The target is an anti-sigma factor antagonist from Streptomycetaceae, or possibly one domain of it. Its site combines helix surfaces bearing leucines and polar side chains with loops rich in acidic residues.

Target sequence: MAPLAVEVRRTPSNAAVCTLSGDLDIETLEPAREALDHLLAQRPPALVVDLGRVDFCDSSGLNLLLQTRMAAAEADLPFHLAALSGPVRHLLELTGAKAVFTIHDTVDAALPADR

Starting binder, a helical miniprotein of 94 residues: SNVDLEFVGNYVGIIAAAVERIKTVEDIRLVFRMTLALLLYLAREMGERDYERRAKEIRDKFNAARDDEKEGILDELLDVAEELLPVVVRKVNQ

Computed backbone of the complex, before any changes:
């Protein structure tokens, strides 16, 4: 079993960045769900999920991202994906889900301008 | 059990969407891995040892097969998943 590491930080502008590393799948997803739910509850000015270190993502991982997008939209909270790894990009393209997300090449590109 | 049927339904819906868009063997491998993960998870949560055994046999067949054989083996796995889903629904509703 490949573990999932979840790292959370707040930027100087107080945006929330959640970095996922490893496999995001049916066996490993709960720490990510807990972190994202917690961050949504804090209502940061933006929530960014860094997917650059995700080695595999399955339907449960995609569903979590879709559910988080929906919850963010209901809260009027900007929600961004950043730095898609090859496996995540492949899943989003194959499922047709890429179009529903706001995606940036890097985490820095996803962050709100200081102005 | 702790199996959430809405979660399973969403997972299955994502697999179905991916199946409709398959074009390459890499697509087949991704769909196979997702389907296998769901099947093993459900079989283990429901105590369905026969389904778990069958899924592992199909996994081994898939890994050993030539690329031009893999789509048919994916179909075998999808068939097993379709058999297991009603069993899961029945057990969760008990």
């Amino acid at each position: 079993m490949a573990p999932l590491a979840v790292e959370v930080r707040r930027t100087p502008s107080n945006a929330a960045v959640c970095t996922l590393s490893g496999d995001l799948d049916i066996e490993t997803l709960e720490p990510a769900r807990e972190a994202l739910d917690h961050l949504l509850a804090q209502r940061p000015p933006a929530l960014v999920v860094d997917l650059g270190r995700v080695d595999f993502c399955d339907s449960s991982g995609l569903n979590l991202l879709l559910q988080t997008r929906m919850a963010a939209a209901e809260a009027d909270l900007p929600f961004h994906l950043a730095a898609l790894s090859g496996p995540v990009r492949h899943l989003l393209e194959l499922t047709g889900a890429k179009a529903v997300f706001t995606i940036h090449d890097t985490v820095d590109a996803a962050l709100p301008a200081d102005r | 059990s702790n199996v959430d049927l809405e979660f399973v339904g969403n997972y299955v819906g994502i697999i179905a969407a991916a199946v409709e868009r398959i074009k390459t063997v890499e697509d087949i491998r991704l769909v196979f891995r997702m389907t296998l993960a769901l099947l093993l998870y459900l079989a283990r949560e429901m105590g369905e040892r026969d389904y778990e055994r069958r899924a592992k046999e199909i996994r081994d067949k898939f890994n050993a097969a030539r690329d031009d054989e893999k789509e048919g083996i994916l179909d075998e796995l999808l068939d097993v998943a379709e058999e297991l889903l009603p069993v899961v629904v029945r057990k969760v509703n008990q």

All structures and effects on binding described here are inferred by computation, not observed. Each step changes the binder's working design, the best so far, and is compared with it.

What follows from Ile15Glu, Asp27Ala and Leu30Arg? Ile15 brushes target Ser59, Asp27 hydrogen-bonds to target His90 and touches Leu94, and Leu30 rests against target His90, Leu91 and Leu94. The variant is expected to be a much weaker binder, with no reliable placement on the target. Putting a charge among leucines while removing a hydrogen bond is a plausible cause.

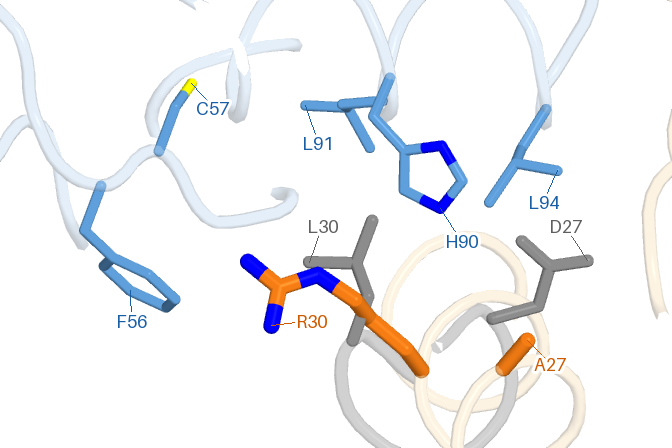
Leu30Arg and Asp27Ala near target His90, Leu91 and Leu94, with old side chains gray, new ones orange and target residues blue. Each close-up shows one of several predicted models, with close polar atoms joined by dashes; the text counts only contacts that most of the models share.

How do Ala37Lys and Ile73Val fare? Ala37 grazes target Ile26 and Asp58, while Ile73 makes no lasting contact. Computed binding goes up sharply, and both changes enter the working design. Lys37 forms salt bridges with target Asp25 and Glu27 and lies against Phe56, whereas Val73 stays off the interface. A long, positive side chain reaching an acidic loop is the likely explanation, though it is not tested alone.

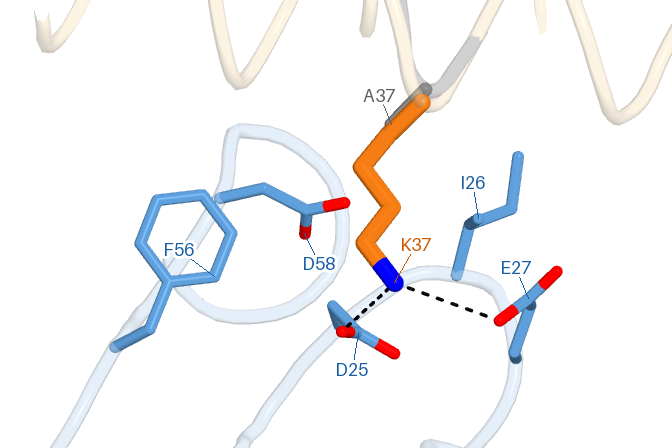
Ala37Lys beside target Asp25, Glu27 and Phe56.

What about Ala55Leu and Asp75Glu, at positions with no regular target contact? The modelled interaction is about as strong as before, and neither change is kept. The new side chains also stay clear of the target. Binder Tyr11 loses a backbone hydrogen bond to target Ser59, at no apparent cost.

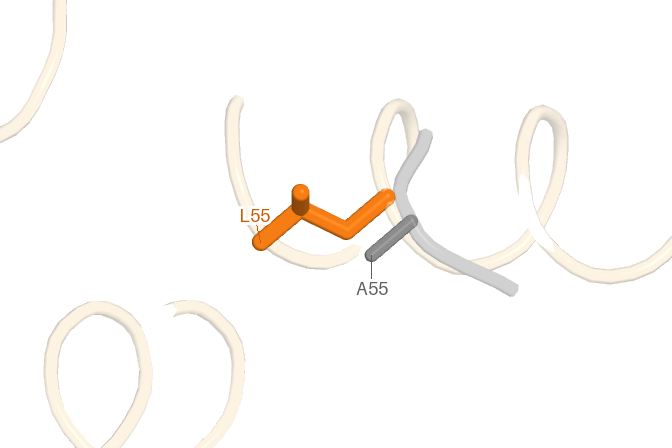
Ala55Leu, with no target residue close enough to draw.

What do Ile14Thr, Arg21Leu and Asp27Glu do? Ile14 lies against target Ser59, Leu62 and Asn63, Arg21 against target Leu94 and Thr95, and Asp27 bonds to target His90. The variant is predicted to bind far more weakly, and its position is uncertain. Threonine offers less nonpolar surface, leucine lacks arginine's reach, and glutamate extends the acid outward. Any of these could matter.

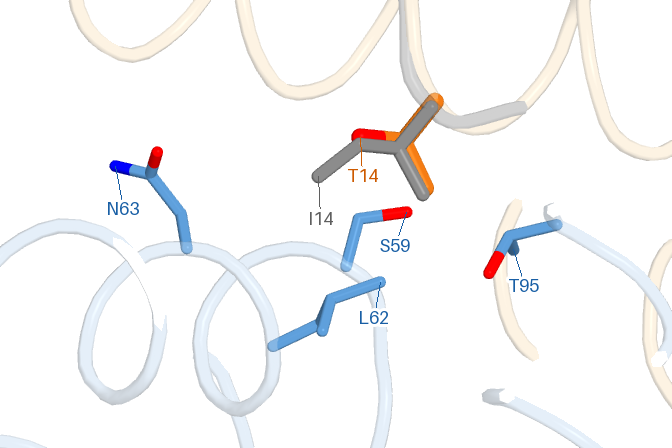
Ile14Thr, laid onto the earlier design's pose, near target Ser59, Leu62 and Asn63.

Where do Ala18Gln and Glu26Asp lead? Ala18 sits against target Leu94, and Glu26 skims target His90. Computed binding goes down steeply, leaving no trustworthy arrangement of the pair. Glutamine may be too large for alanine's space, although the shortened acid could contribute.

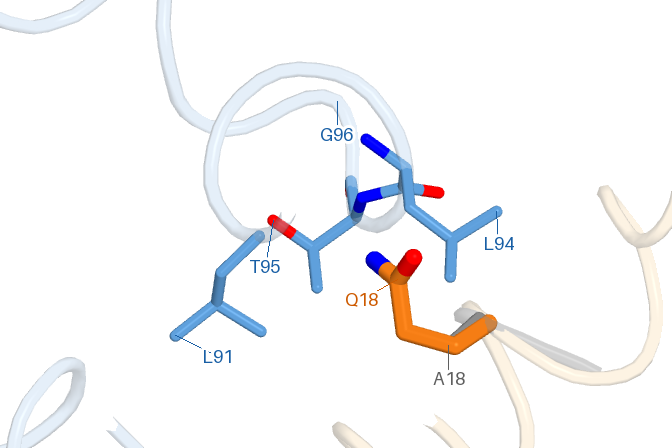
Ala18Gln, laid onto the earlier design's pose, near target Leu91, Leu94 and Thr95.

And Asp27Leu with Leu30Thr? Both original residues meet target His90 and Leu94, and Leu30 also reaches Leu91. The modelled interaction gets much weaker, with no dependable docking. Leucine cannot replace aspartate's hydrogen bond, and the smaller, more polar threonine probably covers the target's leucines poorly.

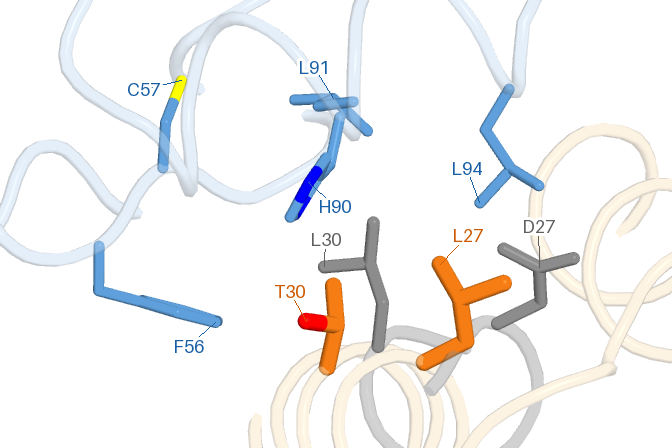
Leu30Thr and Asp27Leu near target His90, Leu91 and Leu94.

What is the effect of Ile14His, Lys37His and Tyr41Phe? Ile14 contacts target Ser59, Leu62 and Asn63, Lys37 pairs with target Asp25 and Glu27, and Tyr41 leans on target Ile26. This is expected to be a far weaker binder. His14 gains a hydrogen bond to Ser59 but leaves Asn63, His37 merely touches Asp25, and Phe41 retains Ile26. Binder Tyr11 and Met34 lose contacts too. The missing salt bridges are a likely factor, since histidine is shorter than lysine and mostly uncharged.

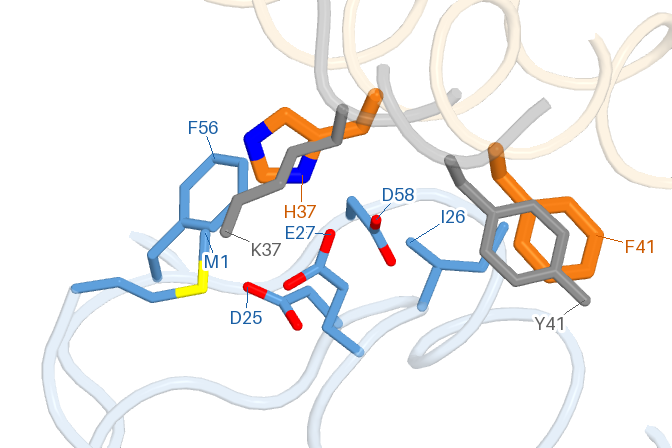
Lys37His and Tyr41Phe near target Asp25, Ile26 and Glu27.

How does the binder respond to Asn10Phe, Ile14Leu and Arg21Gln? Asn10 lightly touches target Asn63, Ile14 meets target Ser59, Leu62 and Asn63, and Arg21 covers target Leu94 and Thr95. Computed binding goes down a long way. Phe10 settles against Asn63 and Leu66, Leu14 trades Asn63 for Thr95, and Gln21 keeps only Leu94. These contacts do not clearly explain the loss, though isoleucine's shape or arginine's length may matter.

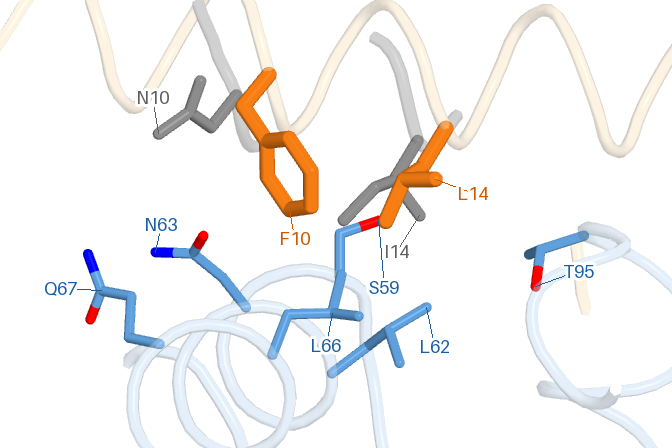
Ile14Leu and Asn10Phe near target Ser59, Leu62, Asn63 and Leu66.

What comes of Phe7Gln, Ala18Trp and Arg21Leu? Phe7 rests on target Ile26 and Ser60, while Ala18 and Arg21 share target Leu94. The design is predicted to bind much more weakly and cannot be placed with confidence. Crowding by tryptophan would fit the earlier result with glutamine at binder position 18, but the other changes may share the blame.

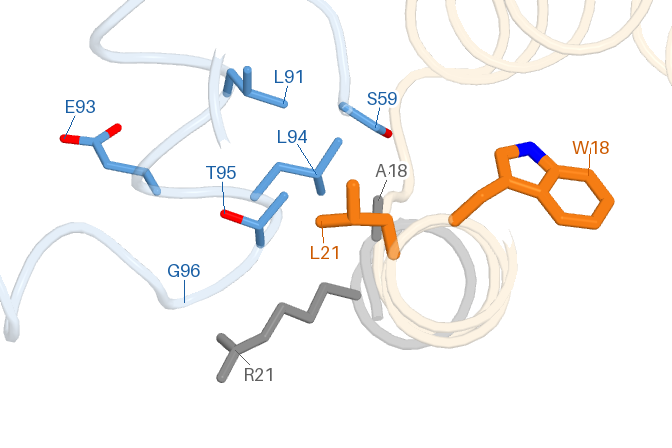
Arg21Leu and Ala18Trp, laid onto the earlier design's pose, near target Glu93, Leu94 and Thr95.

What happens with Tyr11Phe and Met34Arg? Tyr11 lies across target Ile26, Asp58, Ser59 and Ser60, hydrogen-bonding to Asp58 and Ser59. Met34 touches target Asp58, Ser59 and Leu91. The modelled interaction gets far weaker, and no convincing complex emerges. Phenylalanine lacks tyrosine's hydroxyl, and arginine may fit methionine's partly nonpolar niche badly despite the nearby acid.

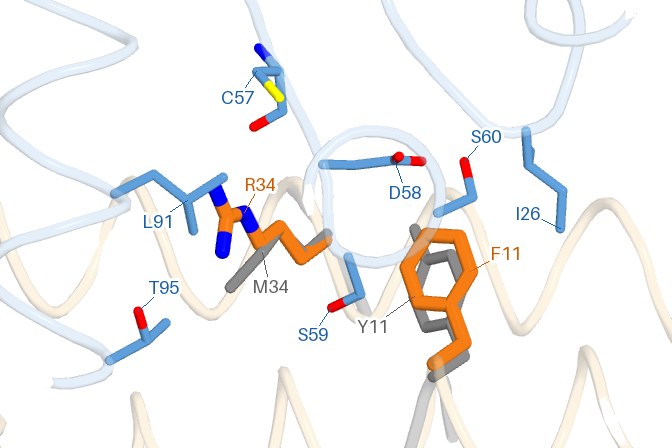
Tyr11Phe and Met34Arg, laid onto the earlier design's pose, near target Asp58, Ser59 and Leu91.

How about Phe7Tyr, Ile15Val and Tyr41Leu? Phe7 contacts target Ile26 and Ser60, Ile15 grazes target Ser59, and Tyr41 meets target Ile26. A much weaker binder is expected. Val15 and Leu41 keep their partners, and binder Arg21 even gains hydrogen bonds to the backbone of target Glu93 and Leu94. Tyr7, however, only brushes target Arg33 and Asn63, so it may give up the old packing without gaining a firm replacement.

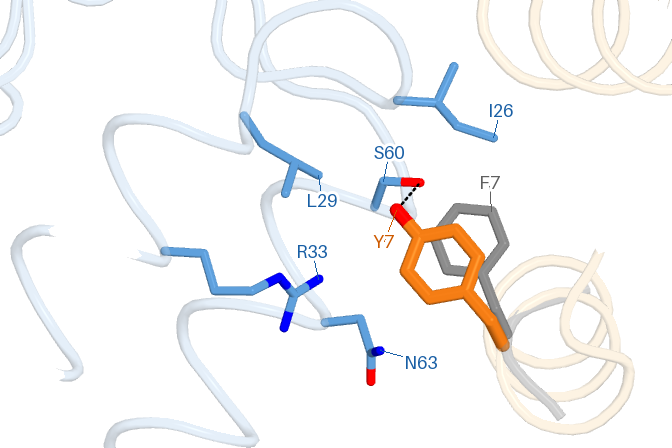
Phe7Tyr near target Ile26, Arg33, Ser60 and Asn63.

What results from Arg21Ala and Glu26Ser? Arg21 lies along target Leu94 and Thr95, and Glu26 is in slight contact with target His90. Computed binding goes down. Ala21 retains Leu94 but not Thr95, while Ser26 still skims His90. Lost reach at binder position 21 is the likelier cause, consistent with the other shorter side chains tried there.

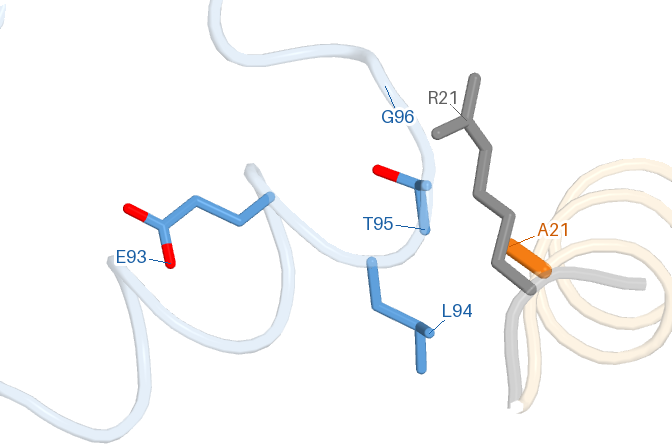
Arg21Ala near target Glu93, Leu94 and Thr95.

Where do Leu30Ile and Met34Tyr leave the design? Leu30 meets target His90, Leu91 and Leu94, and Met34 meets target Asp58, Ser59 and Leu91. It is predicted to bind far more weakly, with no settled position. Isoleucine branches closer to the backbone than leucine, and tyrosine is bulkier and stiffer than methionine, so both may spoil the fit around Leu91.

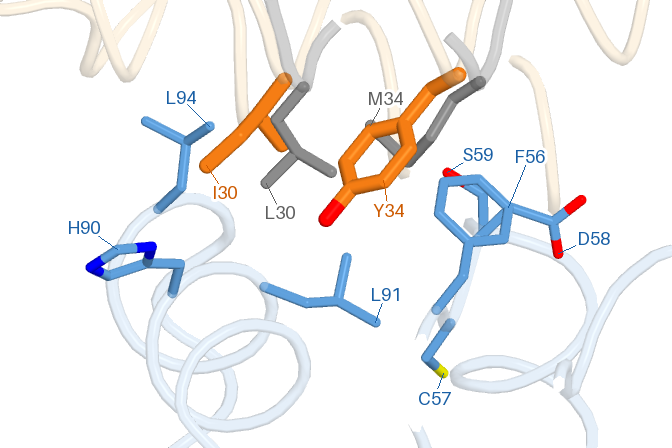
Met34Tyr and Leu30Ile near target Asp58, Ser59, His90 and Leu91.

What if Ala18Gln is paired with Leu30Phe? Both original residues press against target Leu94. The modelled interaction gets a great deal weaker, and the binder's placement is unreliable. Enlarging two side chains around the same leucine probably overfills the space.

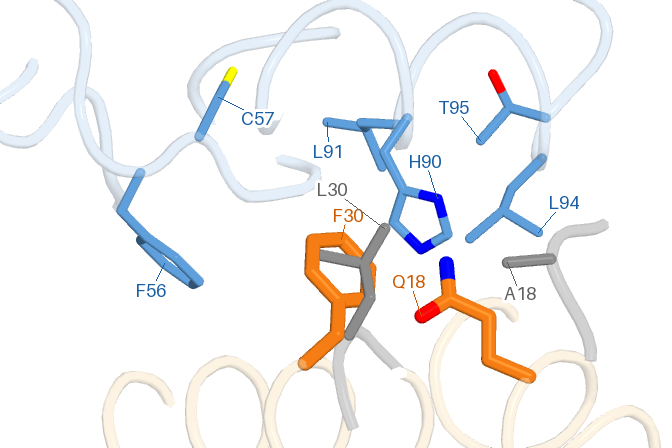
Leu30Phe and Ala18Gln near target His90, Leu91 and Leu94.

What do Phe7Glu, Met46Tyr and Ala55Leu bring? Phe7 lies on target Ile26 and Ser60, and the other two make no sustained contact. The variant is predicted to bind much more tightly, and all three changes join the working design. Glu7 forms a salt bridge with target Arg33 and a hydrogen bond to Gln67, while Tyr46 and Leu55 stay off the interface. Binder Asn10 and Tyr11 engage target Asn63, and Ile15 settles against target Ser59, although Tyr11 loses its bonds to Asp58 and Ser59. Charge pairing, which neither glutamine nor tyrosine could offer at position 7, is the likely gain, but no variant isolates it.

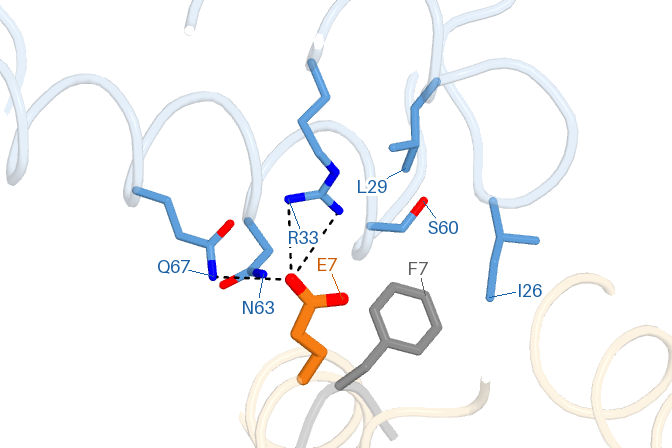
Phe7Glu near target Arg33, Asn63 and Gln67.

How do Leu30Trp and Met34Phe compare? Leu30 contacts target His90, Leu91 and Leu94, and Met34 contacts target Asp58, Ser59 and Leu91. Computed binding goes down heavily. Trp30 hydrogen-bonds to His90 and reaches target Phe56 and Pro87 but leaves both leucines, and Phe34 exchanges Ser59 for Phe56. Binder Glu7 also loses its bond to target Gln67. The large rings seem to disturb the fit more than their new contacts repay.

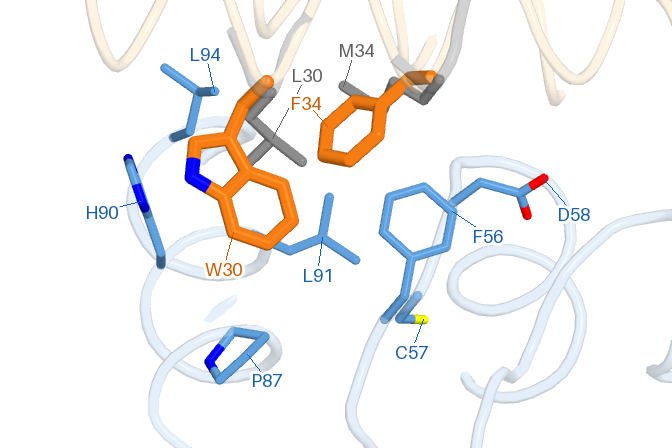
Leu30Trp and Met34Phe near target Phe56, Pro87, His90 and Leu91.

The best design overall carries Phe7Glu, Ala37Lys, Met46Tyr, Ala55Leu and Ile73Val. It is expected to be a far stronger binder than the start, and its interface is modelled with confidence.

Its sequence: SNVDLEEVGNYVGIIAAAVERIKTVEDIRLVFRMTLKLLLYLAREYGERDYERRLKEIRDKFNAARDDEKEGVLDELLDVAEELLPVVVRKVNQ

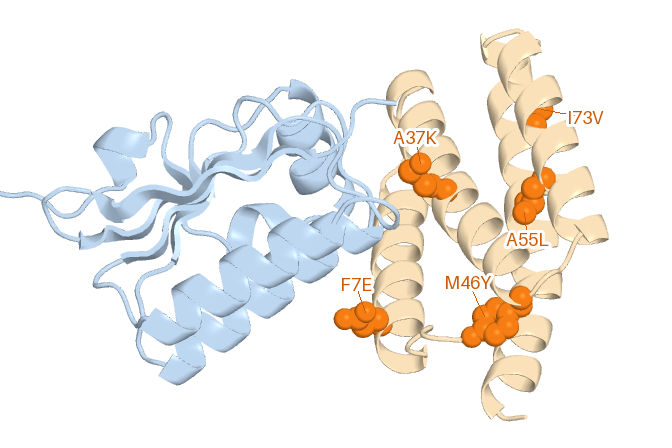
The final complex, with the target pale blue, the binder pale orange and side chains that differ from the start as orange spheres.

For this target, the predictions favor a closely fitted, largely nonpolar center flanked by complementary charges, all carried on the binder's first two helices. The charges are an acid at binder position 7, facing target Arg33 and Gln67, and a long, positive side chain at binder position 37, facing target Asp25 and Glu27.

Between them, the models prefer binder Ile14 against target Leu62, a small Ala18 against target Leu94, Leu30 against target Leu91 and Leu94, and a flexible Met34 beside target Ser59 and Leu91. Binder Tyr11 and Tyr41 cover target Ile26. Polar support comes from binder Asn10 bonding to target Asn63, the short Asp27 bonding to target His90, and the long Arg21 reaching the backbone of target Glu93 and Leu94.

The predictions argue against enlarging binder position 18, shortening 21 or 37, and putting rings or charges at 30 and 34. Even variants with similar nonpolar residues at 14 or 30 fare poorly. Because every step combines changes, these preferences are inferences from the overall pattern.